# Substitutions in a nanobody designed against the Spo0A C-terminal domain

The target was a sporulation initiation factor Spo0A C-terminal domain-containing protein from Bacillota.

Target sequence: MFCILSNRKTYRKIARENNVSVAEVKADMQSAIDYAYQNAPNDGITKAYQNRVPCNGEIPTVDEFLDYAKSKLKK

Starting nanobody, numbered sequentially along its chain: QVQLQESGGGLVQAGGSLRLSCAASGSISSVNLLGWYRQAPGKQRELVAVIALRAPLYADSVKGRFTISRDNAKNTVYLQMDSLRPEDTAVYYCNAELLLGPRSDYWGQGTQVTVSS

Here is the predicted structure of the unmutated complex.
Amino acid sequence: MFCILSNRKTYRKIARENNVSVAEVKADMQSAIDYAYQNAPNDGITKAYQNRVPCNGEIPTVDEFLDYAKSKLKK
Amino acid sequence: QVQLQESGGGLVQAGGSLRLSCAASGSISSVNLLGWYRQAPGKQRELVAVIALRAPLYADSVKGRFTISRDNAKNTVYLQMDSLRPEDTAVYYCNAELLLGPRSDYWGQGTQVTVSS
């Protein structure tokens, strides 16, 4: 299976700078996302804002989050 | 509610360096997007650099020359600009995009960067 890893360099740089693995970097970032989304107000307005980051589930993955941020760089 | 104030702009010769600072008042979560936009005269405002969680991301035009960083203790975001070129001349704006809740964006007033040849 072939995968294009658009965020791999980013994770590797952070991992090197912090003396941790890429898996630990991604887990830490995902934990921050999970915490914020799980503790958001449970109403229709908040859920509409949570859909700003495209994702397949209720909560974006780190890759989905970073891809959203990267999309803002395209002009 | 967040307020952003930029500083560090000025006049610099091509090849020189500047460091922009963006001091935030109020709480900024790690899931907010913190970034720098710029707007040159007659041009649309463009995103130059953004920190997403802990990941710095850059526009192609500034990769390798600009470095975005965050100091959580000072509640401040920096843009280190090296190897400056005349086309980097613009008003630089700090931006915080809040991805949760009803408010989406906060902006600073802007700081002028002028790069002379």
């Amino acid at each position: 299976m072939f995968c294009i890893l658009s965020n791999r360099k980013t994770y590797r740089k952070i991992a090197r700078e912090n003396n941790v693995s890429v898996a630990e970097v991604k887990a830490d970032m995902q934990s921050a996302i999970d915490y914020a989304y799980q503790n958001a107000p449970n109403d229709g307005i908040t859920k509409a804002y949570q859909n700003r980051v495209p994702c397949n589930g209720e909560i974006p993955t780190v890759d989905e989050f970073l891809d959203y941020a990267k999309s803002k760089l395209k002009k | 509610q967040v307020q952003l104030q930029e500083s560090g702009g000025g006049l610099v010769q091509a090849g020189g360096s500047l460091r922009l600072s963006c001091a935030a008042s109020g709480s900024i979560s790690s899931v907010n997007l913190l970034g720098w936009y710029r707007q040159a005269p007659g041009k649309q405002r463009e995103l130059v650099a953004v920190i997403a969680l802990r990941a710095p991301l850059y526009a192609d035009s500034v990769k390798g020359r600009f470095t975005i960083s965050r100091d959580n203790a000072k509640n401040t975001v920096y843009l280190q600009m090296d190897s400056l070129r005349p086309e980097d001349t613009a008003v630089y704006y700090c931006n915080a995009e809040l991805l949760l809740g009803p408010r989406s964006d906060y902006w600073g007033q802007g700081t002028q960067v002028t790069v002379s040849s």

Every structure and outcome here came from a prediction, and none was confirmed by experiment.

## 1. Positions 31, 32, 57 and 100

We began with four substitutions in the nanobody: valine 31 to isoleucine and asparagine 32 to alanine in CDR1, leucine 57 to alanine in CDR2, and leucine 100 to methionine in CDR3. This candidate ranked better than the start and became the running best.

Val31 had rested against the target's Ile33 and Ala36. Isoleucine, one carbon larger, also reached Tyr37 and Phe65, plausibly filling this hydrophobic patch more completely. Binder position 32 made no lasting contact either way, and Ala57 largely withdrew from the target's Ala69 and Lys70. Met100 kept the target's Ala36 but traded Tyr37 and Gln50 for Ala40. With everything changed together, no single substitution could take the credit.

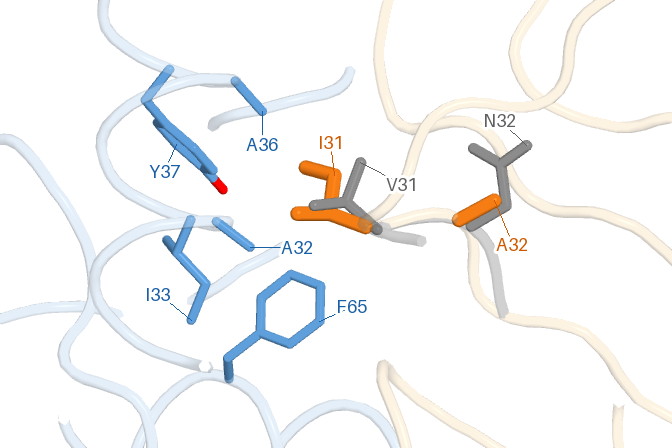
Valine 31 to isoleucine and asparagine 32 to alanine, with old side chains in gray, new ones in orange, and target Ala32, Ile33, Ala36, Tyr37 and Phe65 in blue. Dashes in these pictures mark polar contacts in a single prediction; a bond that most other predictions lack is treated as absent in the text.

## 2. Positions 31, 52, 102 and 104

Next came isoleucine 31 to phenylalanine, alanine 52 to leucine in CDR2, and proline 102 to alanine and serine 104 to leucine in CDR3. The candidate ranked far worse than the running best.

The model could not place it with confidence, so there were no new contacts to read. The binder's Ile31 and Ala52 had both touched the target's Phe65, and enlarging both may have crowded that site.

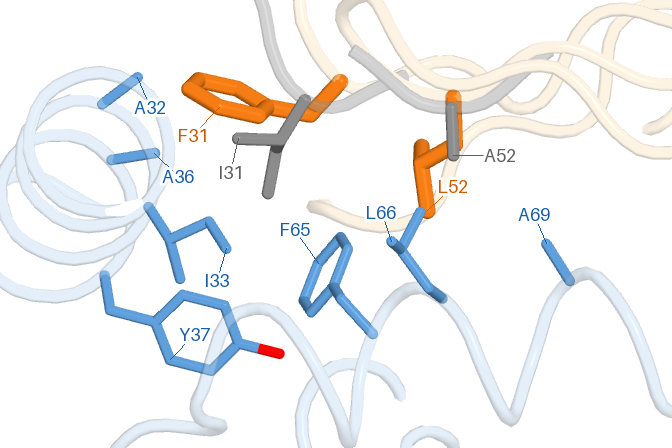
Isoleucine 31 to phenylalanine and alanine 52 to leucine, near target Ile33, Ala36, Tyr37 and Phe65.

## 3. Positions 30, 31, 97 and 104

This candidate combined serine 30 to valine and isoleucine 31 to valine in CDR1 with glutamate 97 to aspartate and serine 104 to histidine in CDR3. Its rank was essentially unchanged, and the running best stood.

Position 30 still only brushed the target's Ala32, while Val31 lost Tyr37. The shorter Asp97 kept a salt bridge to the target's Lys72 and a hydrogen bond to Tyr68, but lost the bridge to Arg52. His104 left the target's Tyr49 and hydrogen-bonded to that arginine, so gains may have offset losses.

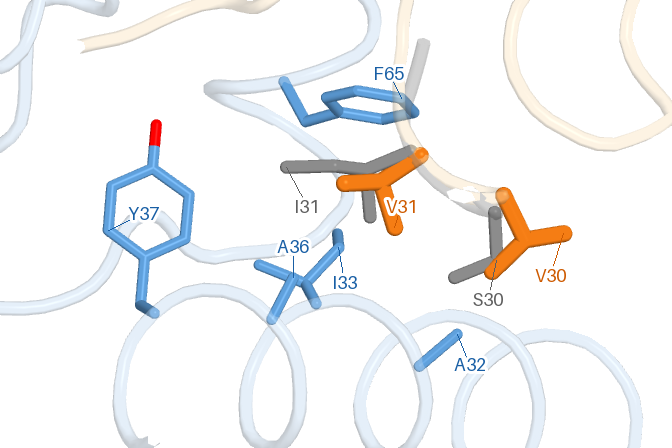
Isoleucine 31 to valine and serine 30 to valine, beside target Ala32, Ile33, Ala36, Tyr37 and Phe65.

## 4. Positions 58, 59, 99 and 103

Here CDR2 received tyrosine 58 to phenylalanine and alanine 59 to valine, and CDR3 received leucine 99 to tyrosine and arginine 103 to isoleucine. The predicted effect was negative.

Val59 gained contact with the target's Leu73, while positions 58 and 103 stayed peripheral. Tyr99 kept the target's Phe65 but left Val53 for Tyr49 and Gln50, and the binder's Leu33 lost Phe65. The larger ring may have disturbed the packing, though it was not tested alone.

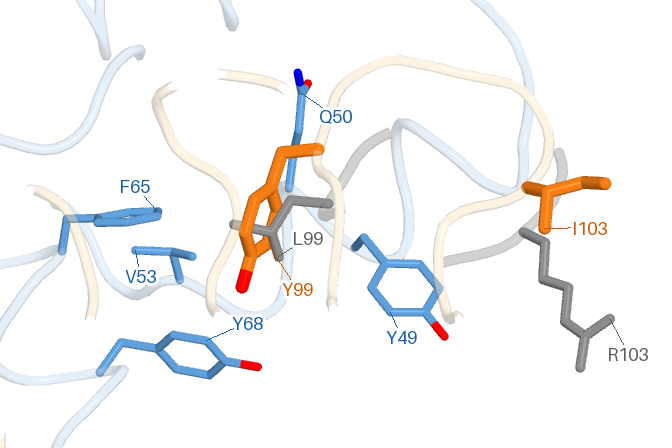
Leucine 99 to tyrosine and arginine 103 to isoleucine, with target Tyr49, Gln50, Val53, Phe65 and Tyr68.

## 5. Positions 31, 52, 102 and 104

We then saw isoleucine 31 to phenylalanine, alanine 52 to glycine, proline 102 to lysine and serine 104 to glutamine. By the model, this candidate was much less likely to bind.

No reliable arrangement emerged. Binder position 52 had shrunk this time, so bulk there could not explain both this result and candidate 2. Both introduced Phe31 and removed Pro102, leaving either as a suspect.

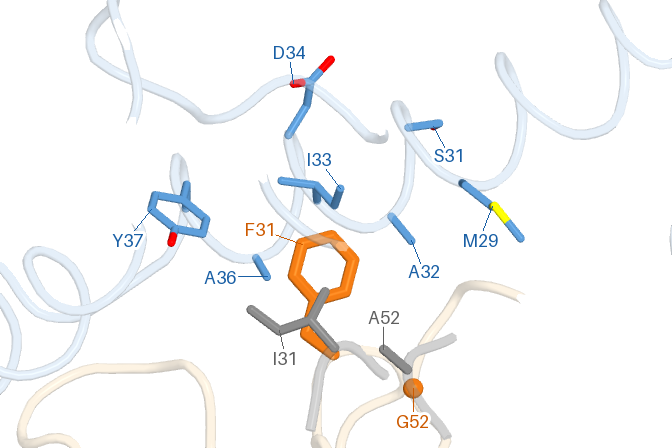
Isoleucine 31 to phenylalanine and alanine 52 to glycine, laid onto the earlier design's pose near target Ala32, Ile33, Ala36 and Tyr37.

## 6. Position 97

A single CDR3 substitution, glutamate 97 to tyrosine, ranked far lower than the running best.

Glu97 had formed salt bridges with the target's Arg52 and Lys72 and a hydrogen bond with Tyr68. With tyrosine, the predicted complex became too uncertain to interpret. A bulky neutral ring cannot pair with those positive charges, and the tolerance of aspartate in candidate 3 also suggested a need for an acid.

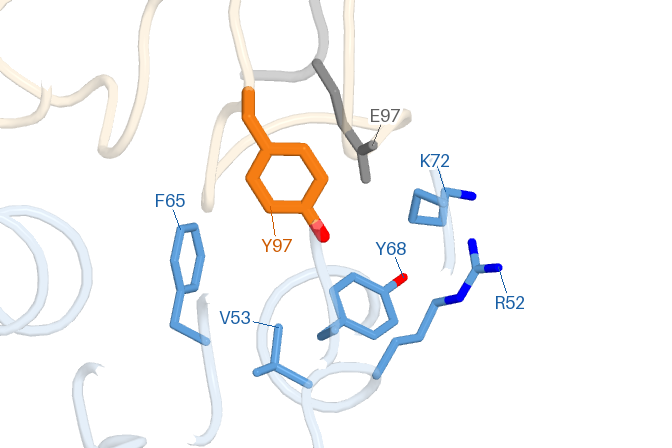
Glutamate 97 to tyrosine, among target Arg52, Val53, Phe65, Tyr68 and Lys72.

## 7. Position 31

With isoleucine 31 to tyrosine, the nanobody was expected to be a much weaker binder.

Ile31 had nestled among the target's Ile33, Ala36, Tyr37 and Phe65, whereas Tyr31 held no stable contact at all. The ring was probably too large for the site, which would also fit both phenylalanine candidates.

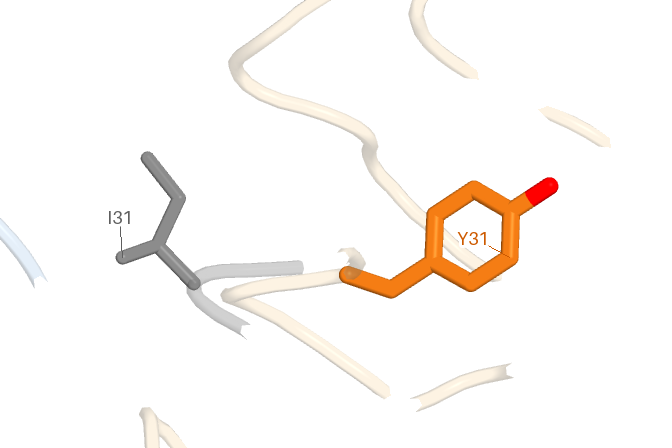
Isoleucine 31 to tyrosine, with the old binder laid onto the new pose and no target residue near enough to draw.

## 8. Position 31

At the same position, isoleucine 31 to proline ranked worse.

Proline retained the target's Ile33, Ala36 and Phe65 but lost Tyr37. Its compact nonpolar ring seemed to fit while covering less of the patch, and it may also have constrained the CDR1 backbone.

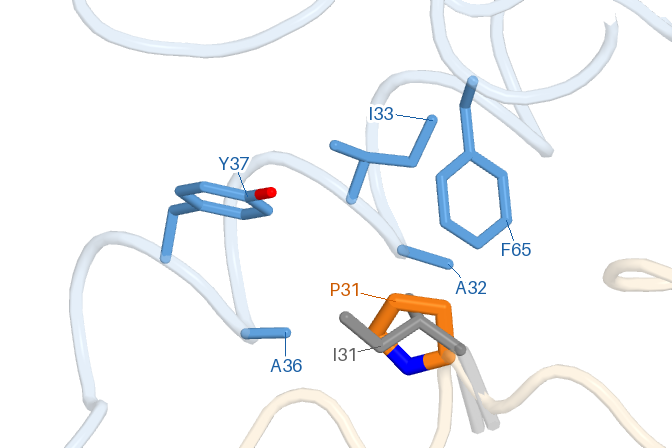
Isoleucine 31 to proline, facing target Ala32, Ile33, Ala36, Tyr37 and Phe65.

## 9. Position 53

For leucine 53 to tyrosine, in CDR2, the predicted effect was negative.

Leu53 had lain against the target's Met29, Ile33 and Phe65. Tyrosine kept Met29 but shifted toward the target's Ala32 and Asp28, hydrogen-bonding to the latter. That bond apparently did not repay the lost hydrophobic packing.

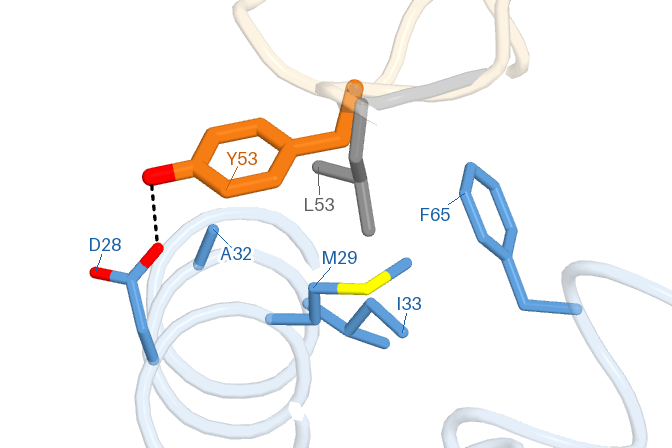
Leucine 53 to tyrosine, with target Asp28, Met29, Ala32, Ile33 and Phe65.

## 10. Position 99

Changing leucine 99 to lysine in CDR3 made the candidate less likely to bind, by the model.

Leucine had touched the target's Val53 and Phe65, but lysine touched only Tyr49. The salt bridge from the binder's Asp105 to the target's Arg52 also disappeared. A charged side chain was probably a poor substitute on this nonpolar surface, especially near an arginine.

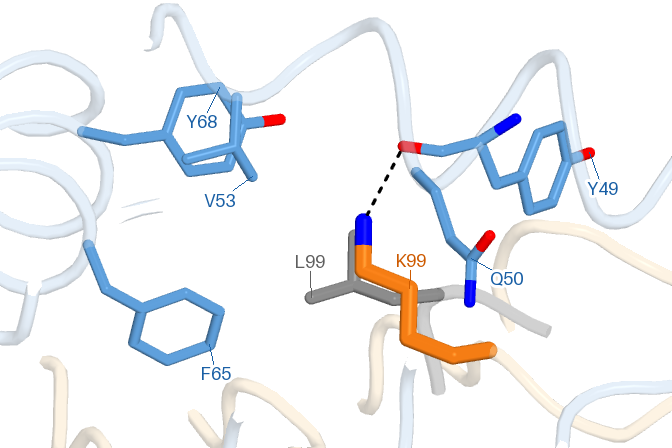
Leucine 99 to lysine, near target Tyr49, Gln50, Val53, Phe65 and Tyr68.

## 11. Position 58

The CDR2 substitution tyrosine 58 to threonine ranked higher and was carried into the running best.

Both residues only grazed the target's Leu73. Elsewhere, the binder's Pro102 gained a backbone hydrogen bond to the target's Tyr49, and the binder's Ala52 lost contact with Phe65. The local contacts did not explain the improvement.

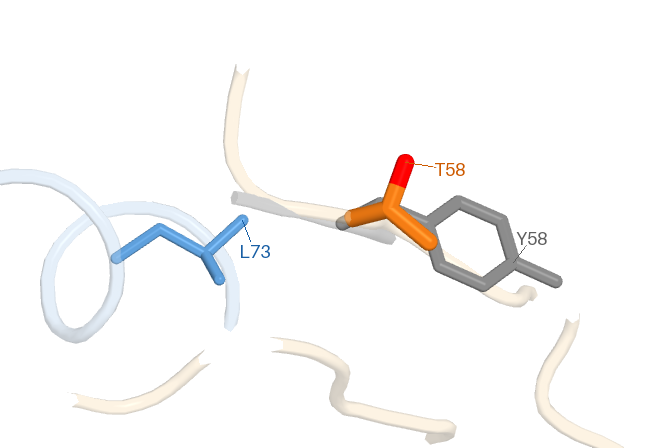
Tyrosine 58 to threonine, beside target Leu73.

## 12. Position 54

Also in CDR2, arginine 54 to glycine was expected to give a stronger binder. It became the running best.

Arg54 had leaned on the target's Ile14 and formed a salt bridge with Asp28. Glycine gave up the bridge and scarcely reached Ile14, while the binder's Leu99 moved from the target's Val53 to Arg52. Lost contacts could not account for the gain, but glycine may have let the loop settle more comfortably.

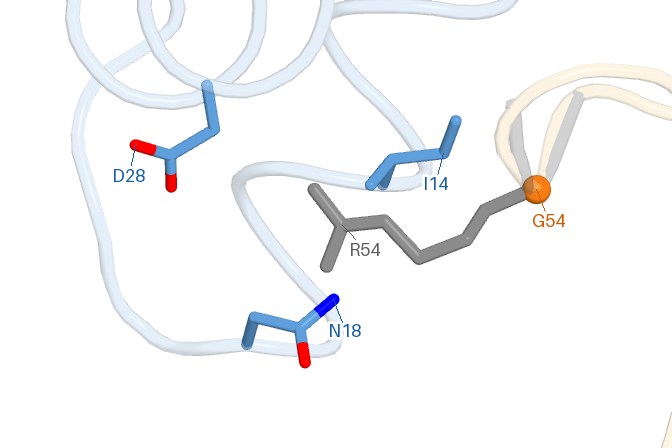
Arginine 54 to glycine, with target Ile14, Asn18 and Asp28.

## 13. Position 31

On this new background, isoleucine 31 to glutamine ranked far worse.

Glutamine kept the target's Ala32 and Ala36 but lost Ile33, Tyr37 and Phe65. Its polar amide was presumably ill suited to the hydrophobic site that isoleucine had filled.

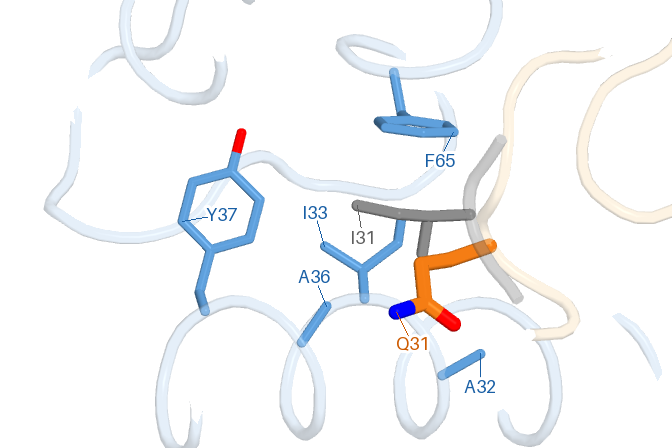
Isoleucine 31 to glutamine, facing target Ala32, Ile33, Ala36, Tyr37 and Phe65.

## 14. Positions 57, 58, 100 and 103

Three reversions, alanine 57 to leucine, threonine 58 to tyrosine and methionine 100 to leucine, came together with arginine 103 to glutamate. The predicted effect was strongly negative.

Leu57 regained the target's Ala69 and Lys70, Leu100 regained Ala36, Tyr37 and Gln50, and positions 58 and 103 remained marginal. However, the binder's Val50 lost the target's Leu73, Ala55 lost Leu66, and Gly101 lost its backbone hydrogen bond to Thr46. Restored contacts may thus have displaced better ones, although the blame could not be divided.

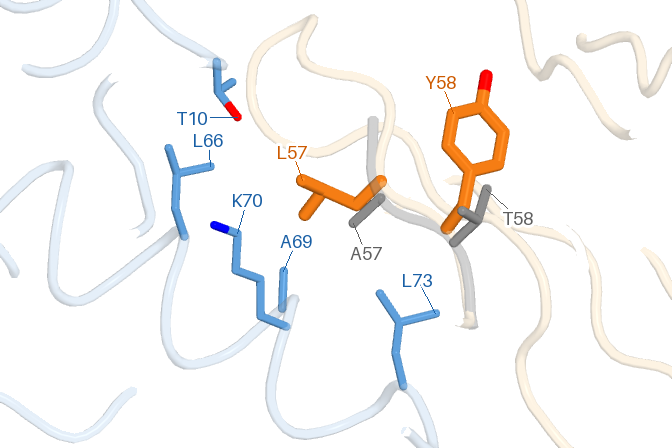
Alanine 57 to leucine and threonine 58 to tyrosine, near target Leu66, Ala69, Lys70 and Leu73.

## 15. Position 102

The candidate with proline 102 to methionine was, by the model, far less likely to bind.

The backbone of Pro102 had hydrogen-bonded to the target's Tyr49. Methionine lost that bond and merely skimmed Ile45 and Tyr49. Proline's rigidity may have held CDR3 in shape, so its removal could also have hurt candidates 2 and 5.

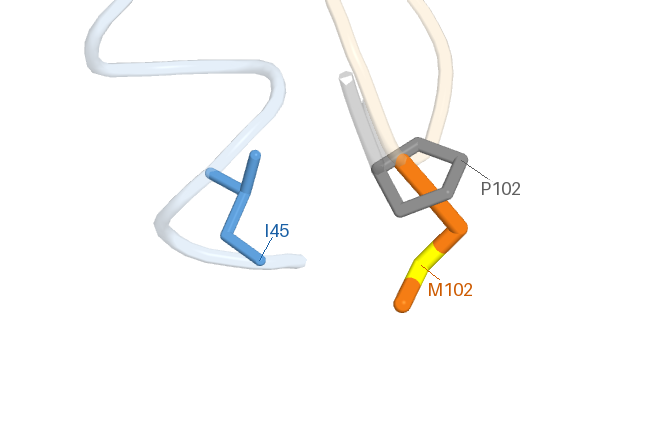
Proline 102 to methionine, beside target Ile45.

## 16. Positions 30, 55, 97 and 104

Serine 30 to tryptophan, alanine 55 to tryptophan and glutamate 97 to tryptophan arrived with serine 104 to isoleucine. This candidate ranked far lower.

The model found no trustworthy placement. Losing the acid at 97 may have been enough, as in candidate 6. Tryptophan might also have crowded the spot where Ala55, in CDR2, had met the target's Leu66.

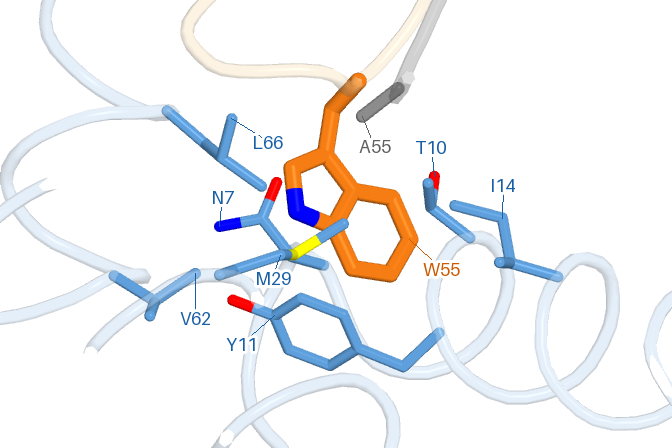
Alanine 55 to tryptophan, laid onto the earlier design's pose near target Thr10, Ile14, Met29, Val62 and Leu66.

## 17. Position 31

Taken alone, isoleucine 31 to valine was expected to make a much weaker binder.

Valine kept the target's Ala32, Ile33 and Ala36 but fell short of Tyr37 and Phe65. The binder's Pro102 and Asp105 also lost their bonds to the target's Tyr49 and Arg52. Isoleucine's extra carbon therefore seemed important here. Valine had been tolerated in candidate 3, but it still reached Phe65 there, amid other substitutions and on an earlier background.

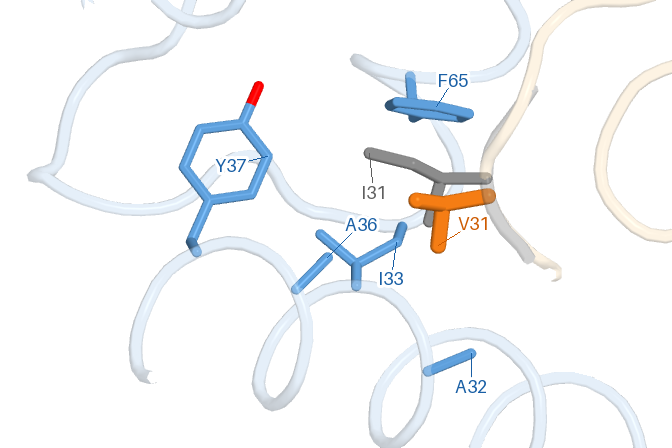
Isoleucine 31 to valine, with target Ala32, Ile33, Ala36, Tyr37 and Phe65.

## 18. Positions 59, 99, 103 and 105

This candidate carried alanine 59 to glycine, leucine 99 to arginine, arginine 103 to glycine and aspartate 105 to isoleucine. It ranked far worse.

Positions 59 and 103 had little contact to lose. Arg99 exchanged packing against the target's Arg52 and Phe65 for a hydrogen bond to Tyr68. Ile105 could not keep aspartate's salt bridge to Arg52, and the binder's Glu97 lost its own bridge too. Adding a positive charge and removing an acid near that arginine probably both hurt, though neither was isolated.

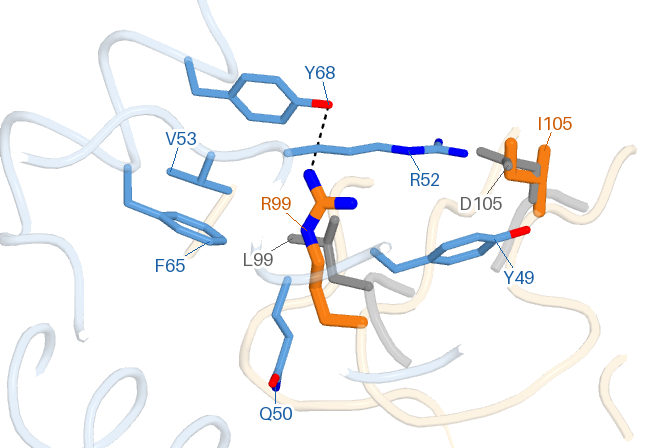
Leucine 99 to arginine and aspartate 105 to isoleucine, among target Tyr49, Arg52, Val53, Phe65 and Tyr68.

## What the predictions favored

Candidate 12 was the overall best, ranking far better than the start with a confidently predicted interface. It carried Ile31, Ala32, Gly54, Ala57, Thr58 and Met100.

Final sequence: QVQLQESGGGLVQAGGSLRLSCAASGSISSIALLGWYRQAPGKQRELVAVIALGAPATADSVKGRFTISRDNAKNTVYLQMDSLRPEDTAVYYCNAELLMGPRSDYWGQGTQVTVSS

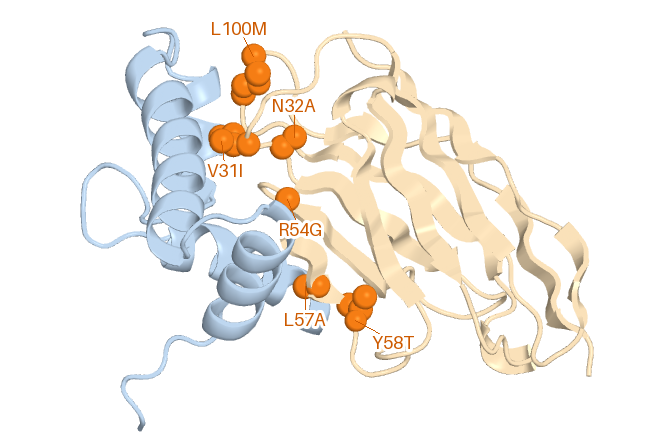
The whole final complex, with the target in pale blue, the binder in pale orange and side chains that differ from the start as orange spheres.

The predictions favored medium-sized aliphatic side chains around the target's Phe65. Isoleucine suited binder position 31 better than the smaller, polar or aromatic alternatives tried, and leucine was preferred at 53 and 99. The binder's Leu33, framework Leu47 and Val50, never varied, extended this packing toward the target's Ala69 and Leu73.

Beside that patch, the model favored an acid at binder position 97, facing the target's Arg52 and Lys72, and proline at 102, by Tyr49. Asp105 added a salt bridge, though it was never changed alone. At the edge, smaller residues ranked higher at 54 and 58, even at the cost of a salt bridge at 54.

The predictions argued against aromatic rings at binder positions 31, 53 and 97, positive charge at 99, and replacing Pro102.